# Designing a minibinder against a Xenorhabdus peptidase C39 domain-containing protein

The target is a peptidase C39 domain-containing protein from Xenorhabdus.

Target sequence, possibly a single domain: MSDNLLAGLVLIAGYHGVNLDSQMIKQRFCDENGNVGVTQCLLAAKKNALYARVVKKKIERLKYIQLPALILNKDKSFFILLRAEEDKFLIYDIENKNTKVIDKEKFCNIYTEELLMVSSPKSQGASML

Starting minibinder: MEEEELERRFERFLRRNYPDPEERRLARALWREFIAAVRYFFSDEALEAVFRSLRRAVERARGAPRGSLRRYAEAAARAILEVLRRERRRRR

Backbone model:
């Protein structure tokens, strides 16, 4: 069972000042088969005062959205997108535990155009106003 | 800070926190890859902040299994996130 999605959520929650207990989340929010997938992460985030949602964004829009966010890869793996520019993307590869820059061509080959955006209602409301 | 000075400070940090020479060699290789990746996106001042946050994170993990490259990699990601959070707060 891969815990990379949950590990990514914990890191982004920490960015928002929320300390998630990954062991409790695995215990309380797993599905019937013991897996913690996207649906379970959305539920866990809601219970911990975070707003999380899956959205579709074309690659050209990623430089304008609130980061960090979890990107959903075609091979069912996950990266954290840390920064995006016109032709270069700074990502954290959760499974391999490294930070790397990938160019637009490579990013297009792995990116599903779906990502999990995570925000704090208090922080998001203050920043947007 | 100049790249050579930052690299010397990082070398002292590695010797202090990764006493096993093979783990130190691997951590150094990860550091160089990390720096090459982040130089495009961050100023020298931001790189200094990333290094300070990385050092603090590793030192606060004292008592955990020492020499673990996983702890270095997780600390590096947290250091980047800390710098991004501080930049976001300054824009407010």
């Amino acid at each position: 069972m891969s815990d990379n999605l949950l590990a990514g959520l914990v890191l982004i929650a920490g960015y928002h000042g929320v300390n998630l207990d990954s062991q409790m989340i695995k215990q309380r929010f797993c599905d019937e088969n013991g897996n913690v997938g996207v649906t379970q992460c959305l539920l866990a985030a809601k219970k911990n005062a975070l707003y999380a949602r899956v959205v579709k964004k074309k690659i050209e829009r990623l430089k304008y959205i609130q980061l960090p966010a979890l990107i959903l890869n075609k091979d069912k793996s996950f990266f954290i997108l840390l920064r995006a520019e016109e032709d270069k993307f700074l990502i954290y590869d959760i499974e391999n535990k490294n930070t790397k820059v990938i160019d637009k061509e490579k990013f297009c080959n792995i990116y599903t155009e779906e990502l999990l955006m995570v925000s704090s209602p208090k922080s998001q409301g203050a920043s947007m106003l | 800070m100049e790249e050579e000075e930052l690299e010397r400070r990082f070398e002292r940090f590695l010797r202090r926190n990764y006493p096993d020479p093979e783990e130190r060699r691997l951590a150094r290789a990860l550091w160089r890859e990390f720096i090459a990746a982040v130089r495009y996106f961050f100023s020298d001042e931001a790189l200094e902040a990333v290094f300070r946050s990385l050092r603090r994170a590793v030192e606060r993990a004292r008592g955990a299994p020492r020499g673990s490259l996983r702890r270095y990699a997780e600390a590096a990601a947290r250091a980047i996130l800390e710098v991004l959070r501080r930049e976001r707060r300054r824009r407010r």

All structures and binding outcomes here are predicted by computation, and none is measured.

## Trial 1: V38N, A73W and L81V

With V38N, A73W and L81V, the binder is predicted to bind far more weakly than its parent (the best design so far, here the starting one). In the parent, binder L81 nestles among target L11, Y15, P68 and L82, binder A73 touches target K97, and binder V38 has no consistent partner.

The variant cannot be placed reliably on the target, so its contacts are unknown. Valine may underfill the hydrophobic patch, or tryptophan may crowd the target lysine. The parent stays.

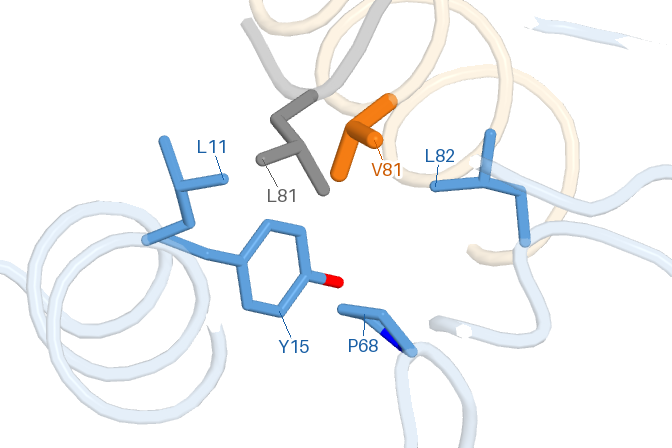
Binder L81V overlaid on the parent's pose near target L11, Y15, P68 and L82, with the old side chain gray, the new one orange and target residues blue. Throughout, dashed lines are the polar contacts of just the one model drawn; the discussion ignores those that don't recur across predictions.

## Trial 2: A37L and A73W

Together, A37L and A73W are predicted to weaken binding greatly. The binder's A37 and A73 rest against target K100 and K97, respectively, and enlarging both leaves no dependable binding pose. Alanine often sits where a helix closely approaches its partner, so crowding is plausible at either site. Neither substitution is kept.

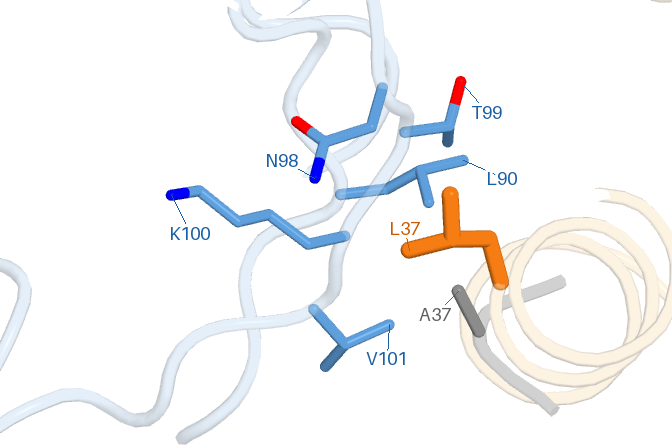
Binder A37L superimposed on the parent's pose, beside target L90, T99, K100 and V101.

## Trial 3: Y40M, R70A and E87D

The set Y40M, R70A and E87D leaves predicted binding about the same, and the parent is retained. Binder Y40 lies against target K88, whereas M40 forms a backbone hydrogen bond with it and touches target V101. R70A removes a positive charge near target K97 while preserving contact, and E87D keeps the salt bridge to target R83. Binder R88 also gains a hydrogen bond to target Y15. These attractive-looking contacts bring no net predicted benefit.

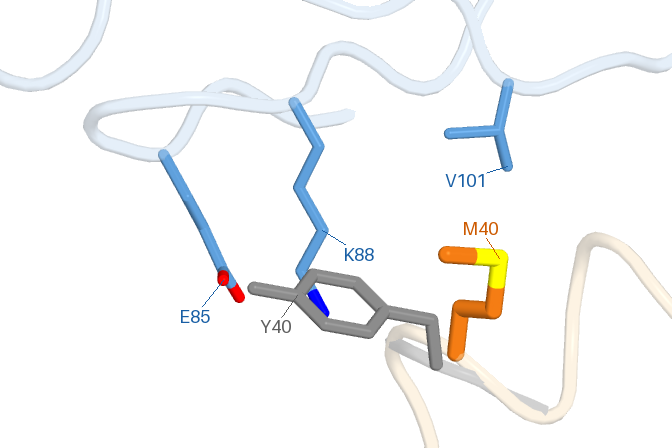
Binder Y40M with target E85, K88 and V101.

## Trial 4: F41Y and F42E

Introducing F41Y and F42E is predicted to destabilize the complex severely. Binder F41, at the end of helix 2, makes a backbone hydrogen bond to target R83 and lies across target R83, E85, K88, F89, L90 and V101. Binder F42, in the following loop, touches target R83 and L90.

The variant has no credible docked arrangement and is dropped. Burying a hydroxyl or carboxylate costs favorable interactions with water, which may explain why this surface suits the phenylalanines better.

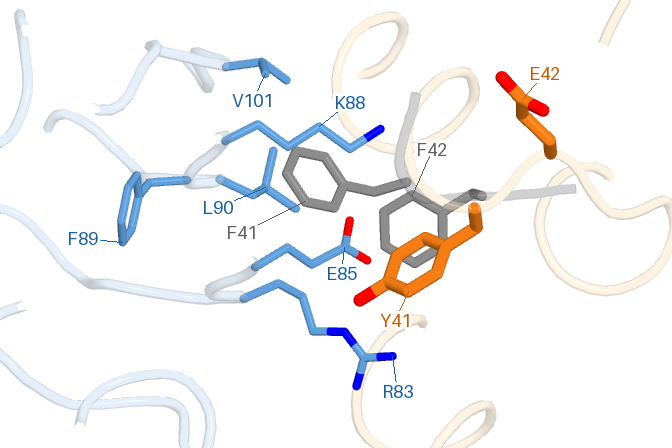
Binder F41Y and F42E among target R83, E85, K88, F89, L90 and V101.

## Trial 5: R70D and L81Q

The pair R70D and L81Q is strongly disfavored by the calculation. An aspartate replacing binder R70 ought to complement nearby target K97, so suspicion falls on L81Q, which brings a polar amide to the patch around target L11 and L82. This remains an inference, since the variant's position on the target is unresolved. The parent is unchanged.

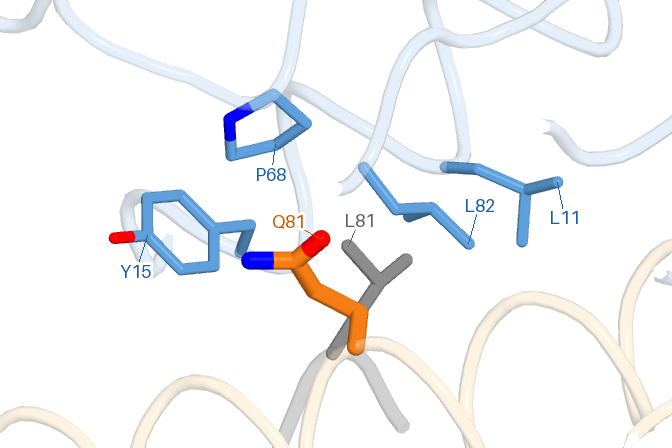
Binder L81Q mapped onto the parent's pose, with target L11, Y15, P68 and L82.

## Trial 6: F41E, R70W and R88V

A variant carrying F41E, R70W and R88V is predicted to bind much worse and is discarded. In the parent, binder R70 meets target K97 and binder R88 meets target Q66; no trustworthy model shows what their replacements do. F41E exchanges a broad aromatic surface for a negative charge near target E85 and L90, a likely liability, though the other substitutions may contribute.

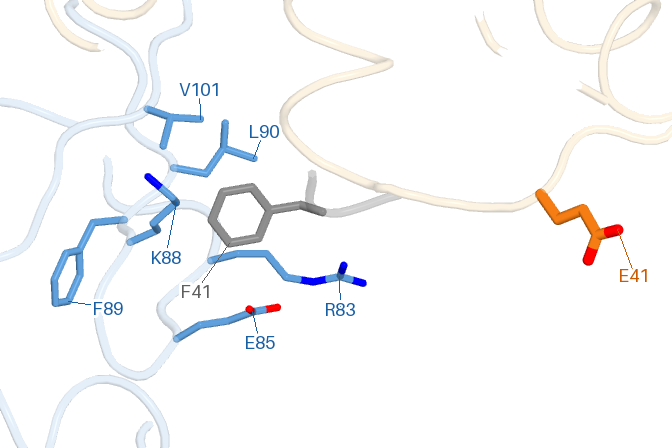
Binder F41E placed on the parent's pose, near target R83, E85, K88 and L90.

## Trial 7: F41I, R78V and R92K

Combining F41I, R78V and R92K is predicted to weaken binding sharply. Besides F41, this alters binder R78, which leans on target L11, and binder R92, which hydrogen-bonds to target S127. No reliable pose emerges, and the parent stands. Isoleucine is nonpolar but branched, so position 41 may need the flat shape of a ring as well as hydrophobicity, although replacing the arginines could also matter.

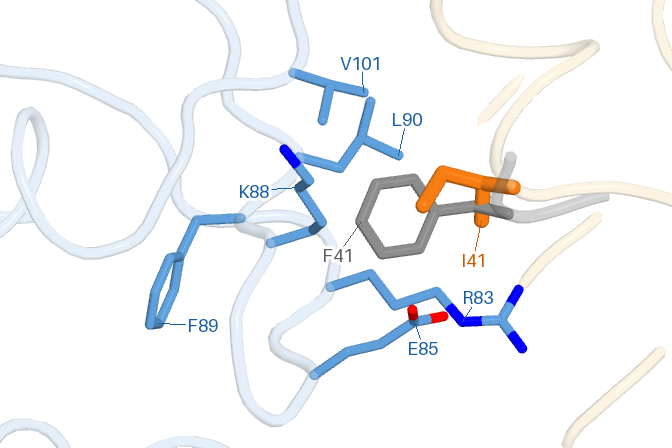
Binder F41I against target R83, E85, K88, F89, L90 and V101.

## Trial 8: A73K and E74D

Together, A73K and E74D are predicted to strengthen binding, and both enter the parent. Binder E74 only grazes target Y92 and K97, but the shorter D74 forms a salt bridge with K97. Binder K73 maintains the alanine's contact with that same lysine.

Some packing fades, between binder A37, R70 and I80 and target K100, K97 and T99, respectively. A better-placed carboxylate plausibly outweighs those losses, although its effect is not separated from that of A73K.

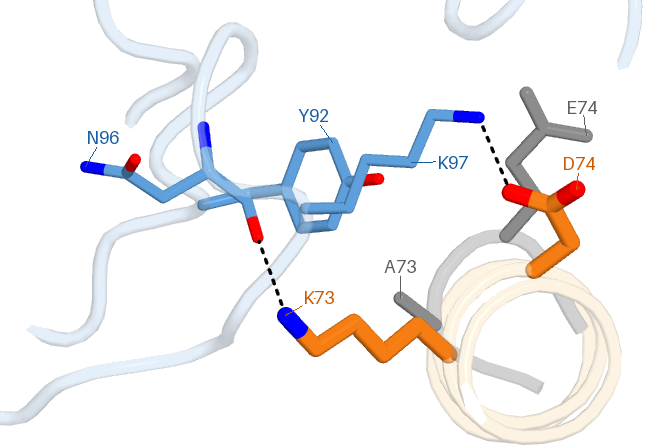
Binder A73K and E74D beside target Y92, N96 and K97.

## Trial 9: Y40D and I80T

With Y40D and I80T, the design is predicted to bind more tightly and becomes the parent. Where binder Y40 simply rests on target K88, D40 makes a salt bridge. Binder I80 by now only brushes target L82 and T99, and T80 retains faint contact with L82.

Elsewhere, binder A37 regains target K100, while binder F41 loses target F89. Pairing another target lysine with an acid is the likeliest source of the gain, but the threonine may share in it.

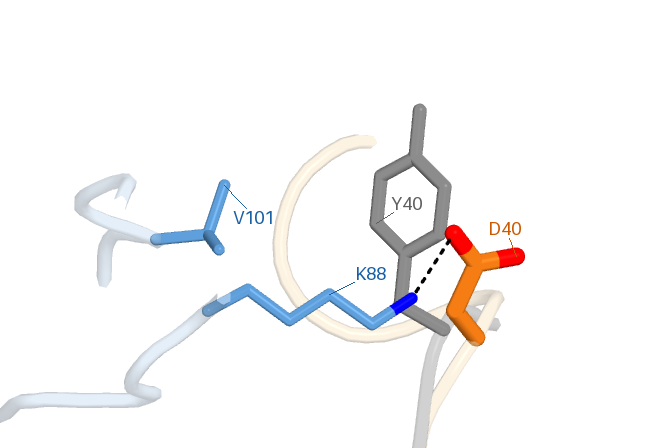
Binder Y40D with target K88 and V101.

## Trial 10: F34Q and R85L

The substitutions F34Q and R85L are predicted to destabilize the complex greatly and are not adopted. Binder F34 normally covers target T99, and binder R85 lies against target Y15. The variant yields no convincing placement. Glutamine gives up an aromatic packing surface, while leucine lacks arginine's reach and its charged group, which can interact favorably with a tyrosine ring. Either loss could be responsible.

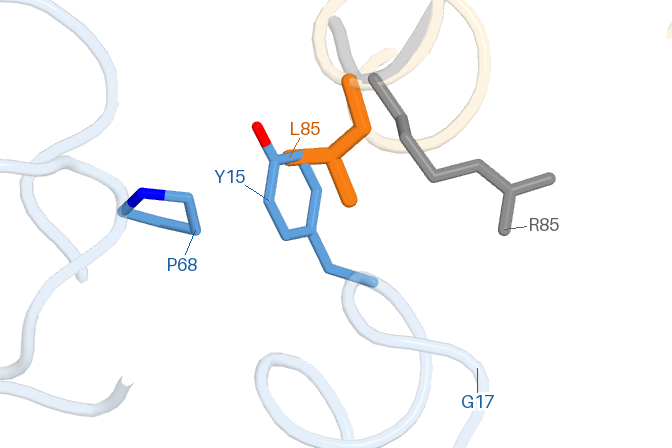
Binder R85L overlaid on the parent's pose, near target Y15, G17 and P68.

## Trial 11: W31R, D74E and A77S

The combination W31R, D74E and A77S is heavily disfavored by the calculation, so the parent remains. Binder D74 pairs with target K97 and binder A77 touches target Y92, but the new contacts cannot be assigned. The longer glutamate may misplace the charge, and serine adds polarity at a packing site. Binder W31 has no persistent target contact, so any harm from arginine there might act through the binder's own fold.

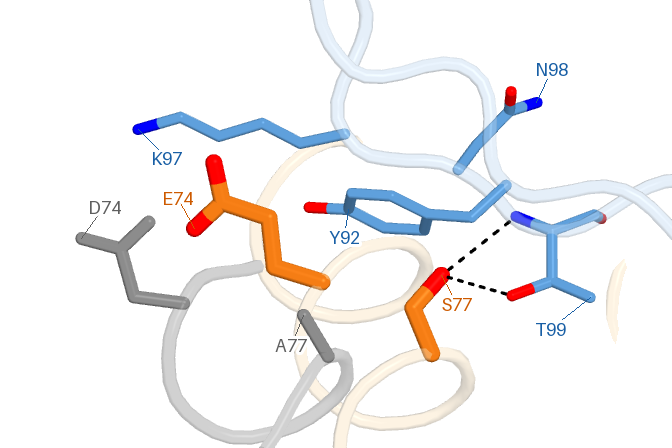
Binder A77S and D74E near target Y92, K97, N98 and T99.

## Trial 12: F41T, D74Y and L81W

With F41T, D74Y and L81W, the binder is predicted to bind far more weakly and is set aside. Its bound geometry is uncertain, but each substitution has a possible cost. Threonine offers little surface to replace the ring against target R83 and L90, tyrosine cannot form the salt bridge to target K97, and tryptophan may be too large for the space beside target L11, Y15 and P68.

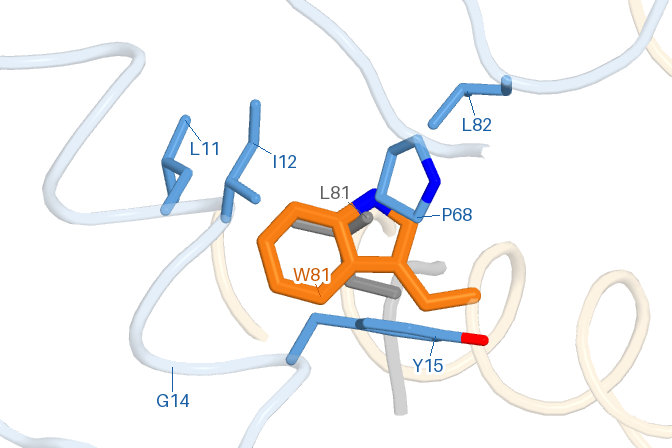
Binder L81W among target L11, I12, G14, Y15, P68 and L82.

## Trial 13: L81N, R85L and R88S

Making L81N, R85L and R88S together is predicted to weaken binding drastically. These binder positions line one face of helix 4 and converge on target Y15: L81 and R85 through packing, R88 through a hydrogen bond. Shortening or polarizing them probably strips away the tyrosine's surroundings, though there is no dependable pose to confirm it. The parent is kept.

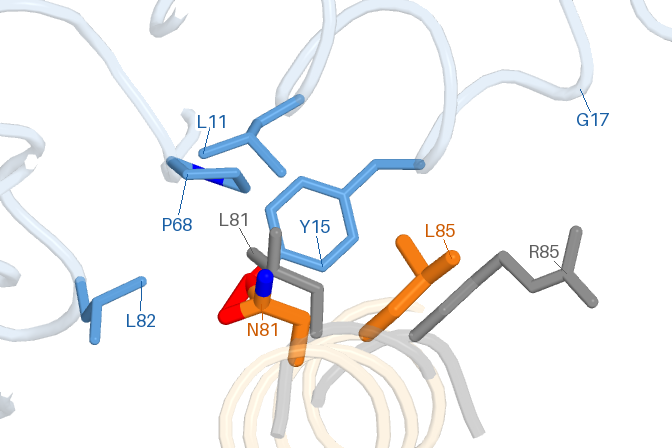
Binder L81N and R85L with target L11, Y15, G17, P68 and L82.

## Trial 14: D40E, A77I and L84M

The set D40E, A77I and L84M is predicted to stabilize the complex and is carried forward. Binder E40 preserves the salt bridge to target K88, adds a backbone hydrogen bond to it and reaches target V101. Binder A77 touches only target Y92, whereas I77 also engages target L11 and L82. Binder M84, like the leucine before it, contacts target L82.

Binder F41 and F42 also recover contact with target F89 and R83, respectively. Fuller packing with the charge pair intact is a reasonable explanation, although no single substitution can claim the gain.

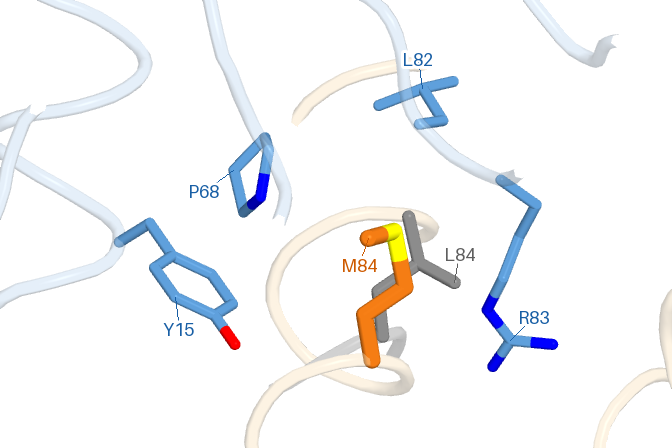
Binder L84M beside target Y15, P68, L82 and R83.

## Trial 15: A57N, G63R and E87L

The combination A57N, G63R and E87L is favored by the calculation and becomes the parent. Binder positions 57, in helix 3, and 63, in a loop, have no stable target contact before or after. E87L gives up the salt bridge to target R83 without finding a new partner, and binder R88 loses touch with target Q66. The contacts do not explain this improvement, but they suggest that this salt bridge is dispensable.

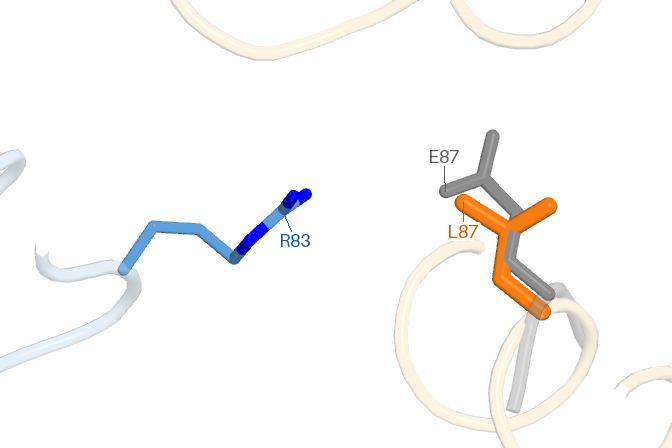
Binder E87L and target R83.

## Trial 16: F34V, I77S and R88F

A variant with F34V, I77S and R88F is predicted to bind much worse and is not retained. It lacks a well-defined bound position, so the parent's contacts must guide interpretation. Valine would offer target T99 less surface, serine would withdraw nonpolar bulk from target L11, L82 and Y92, and a phenylalanine side chain cannot supply arginine's hydrogen bond to target Y15.

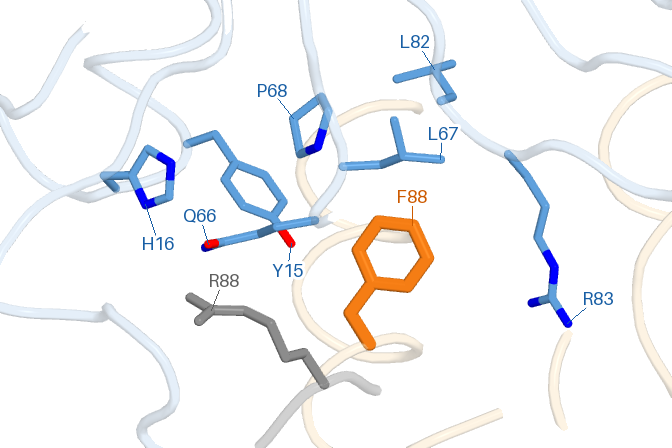
Binder R88F near target Y15, H16, Q66, L67 and P68.

## Trial 17: A37V and D74N

Together, A37V and D74N are predicted to weaken binding greatly, leaving the parent in place. Binder V37 extends the alanine's contact with target K100 to T99 and V101. At binder position 74, the salt bridge to target K97 becomes a hydrogen bond.

Asparagine resembles aspartate in size but is neutral, which points to the charge as important. Alternatively, valine may be too bulky for its site: additional contacts need not mean a better fit.

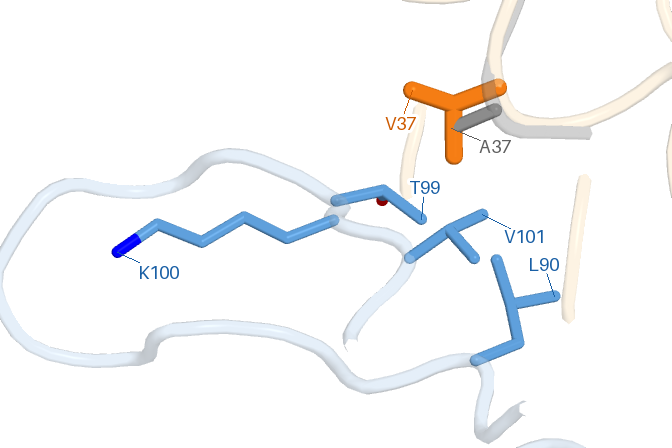
Binder A37V against target L90, T99, K100 and V101.

## Trial 18: V38L, A46E and M84L

With V38L, A46E and M84L, the design is predicted to bind about as well as the parent, which is kept. Binder V38 skims target L90 and T99, while L38 settles against L90. M84L preserves contact with target L82 and trades target P68 for R83. Binder position 46 has no lasting target contact in either form. Unless opposing effects cancel, leucine and methionine seem similarly suitable at position 84.

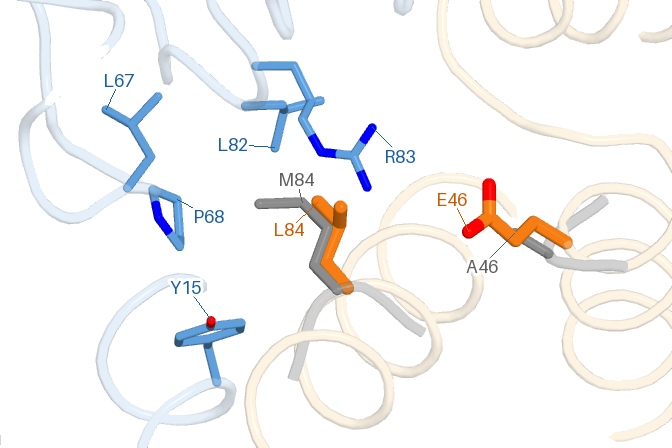
Binder M84L and A46E, with target Y15, L67, P68, L82 and R83.

## The final design

The best design comes from trial 15 and is predicted to bind far more tightly than the start. Relative to the starting binder, it carries Y40E, A57N, G63R, A73K, E74D, A77I, I80T, L84M and E87L.

Final sequence: MEEEELERRFERFLRRNYPDPEERRLARALWREFIAAVREFFSDEALEAVFRSLRRNVERARRAPRGSLRRYKDAAIRATLEVMRRLRRRRR

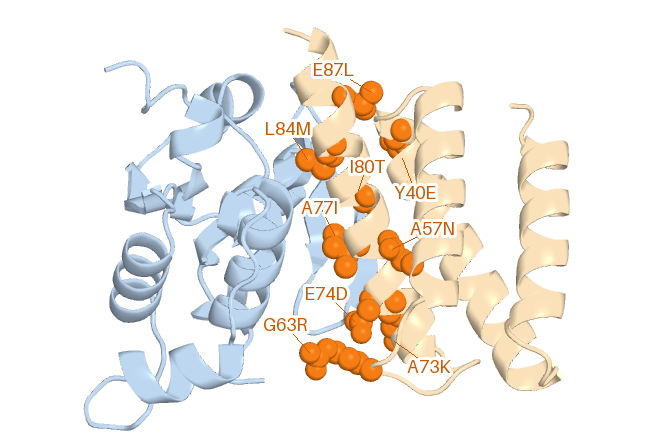
The final complex, with the target pale blue, the binder pale orange and side chains that differ from the start as orange spheres.

## What this target wants from a binder

The predictions favor nonpolar packing from binder helices 2 and 4, flanked by acids that meet target lysines. Because every trial combines substitutions, preferences at individual positions are inferences.

On helix 2, they favor phenylalanine at 41 against the target strands around R83 and L90, with binder F34 on target T99 and a small residue at 37. On helix 4, they favor medium-sized hydrophobic side chains facing target L11, Y15, P68, L82 and Y92: isoleucine at 77, leucine at 81, and methionine or leucine at 84. Binder R85 and R88 complete the surroundings of target Y15.

The favored charge pairs join an acid at binder position 40 to target K88 and aspartate at 74 to target K97; an acid at 87 appears unnecessary. Disfavored designs include those that replace binder F34, F41 or L81, put serine at 77 or tryptophan at 73, enlarge A37, remove the charge at 74, or give up the arginines at 85 and 88.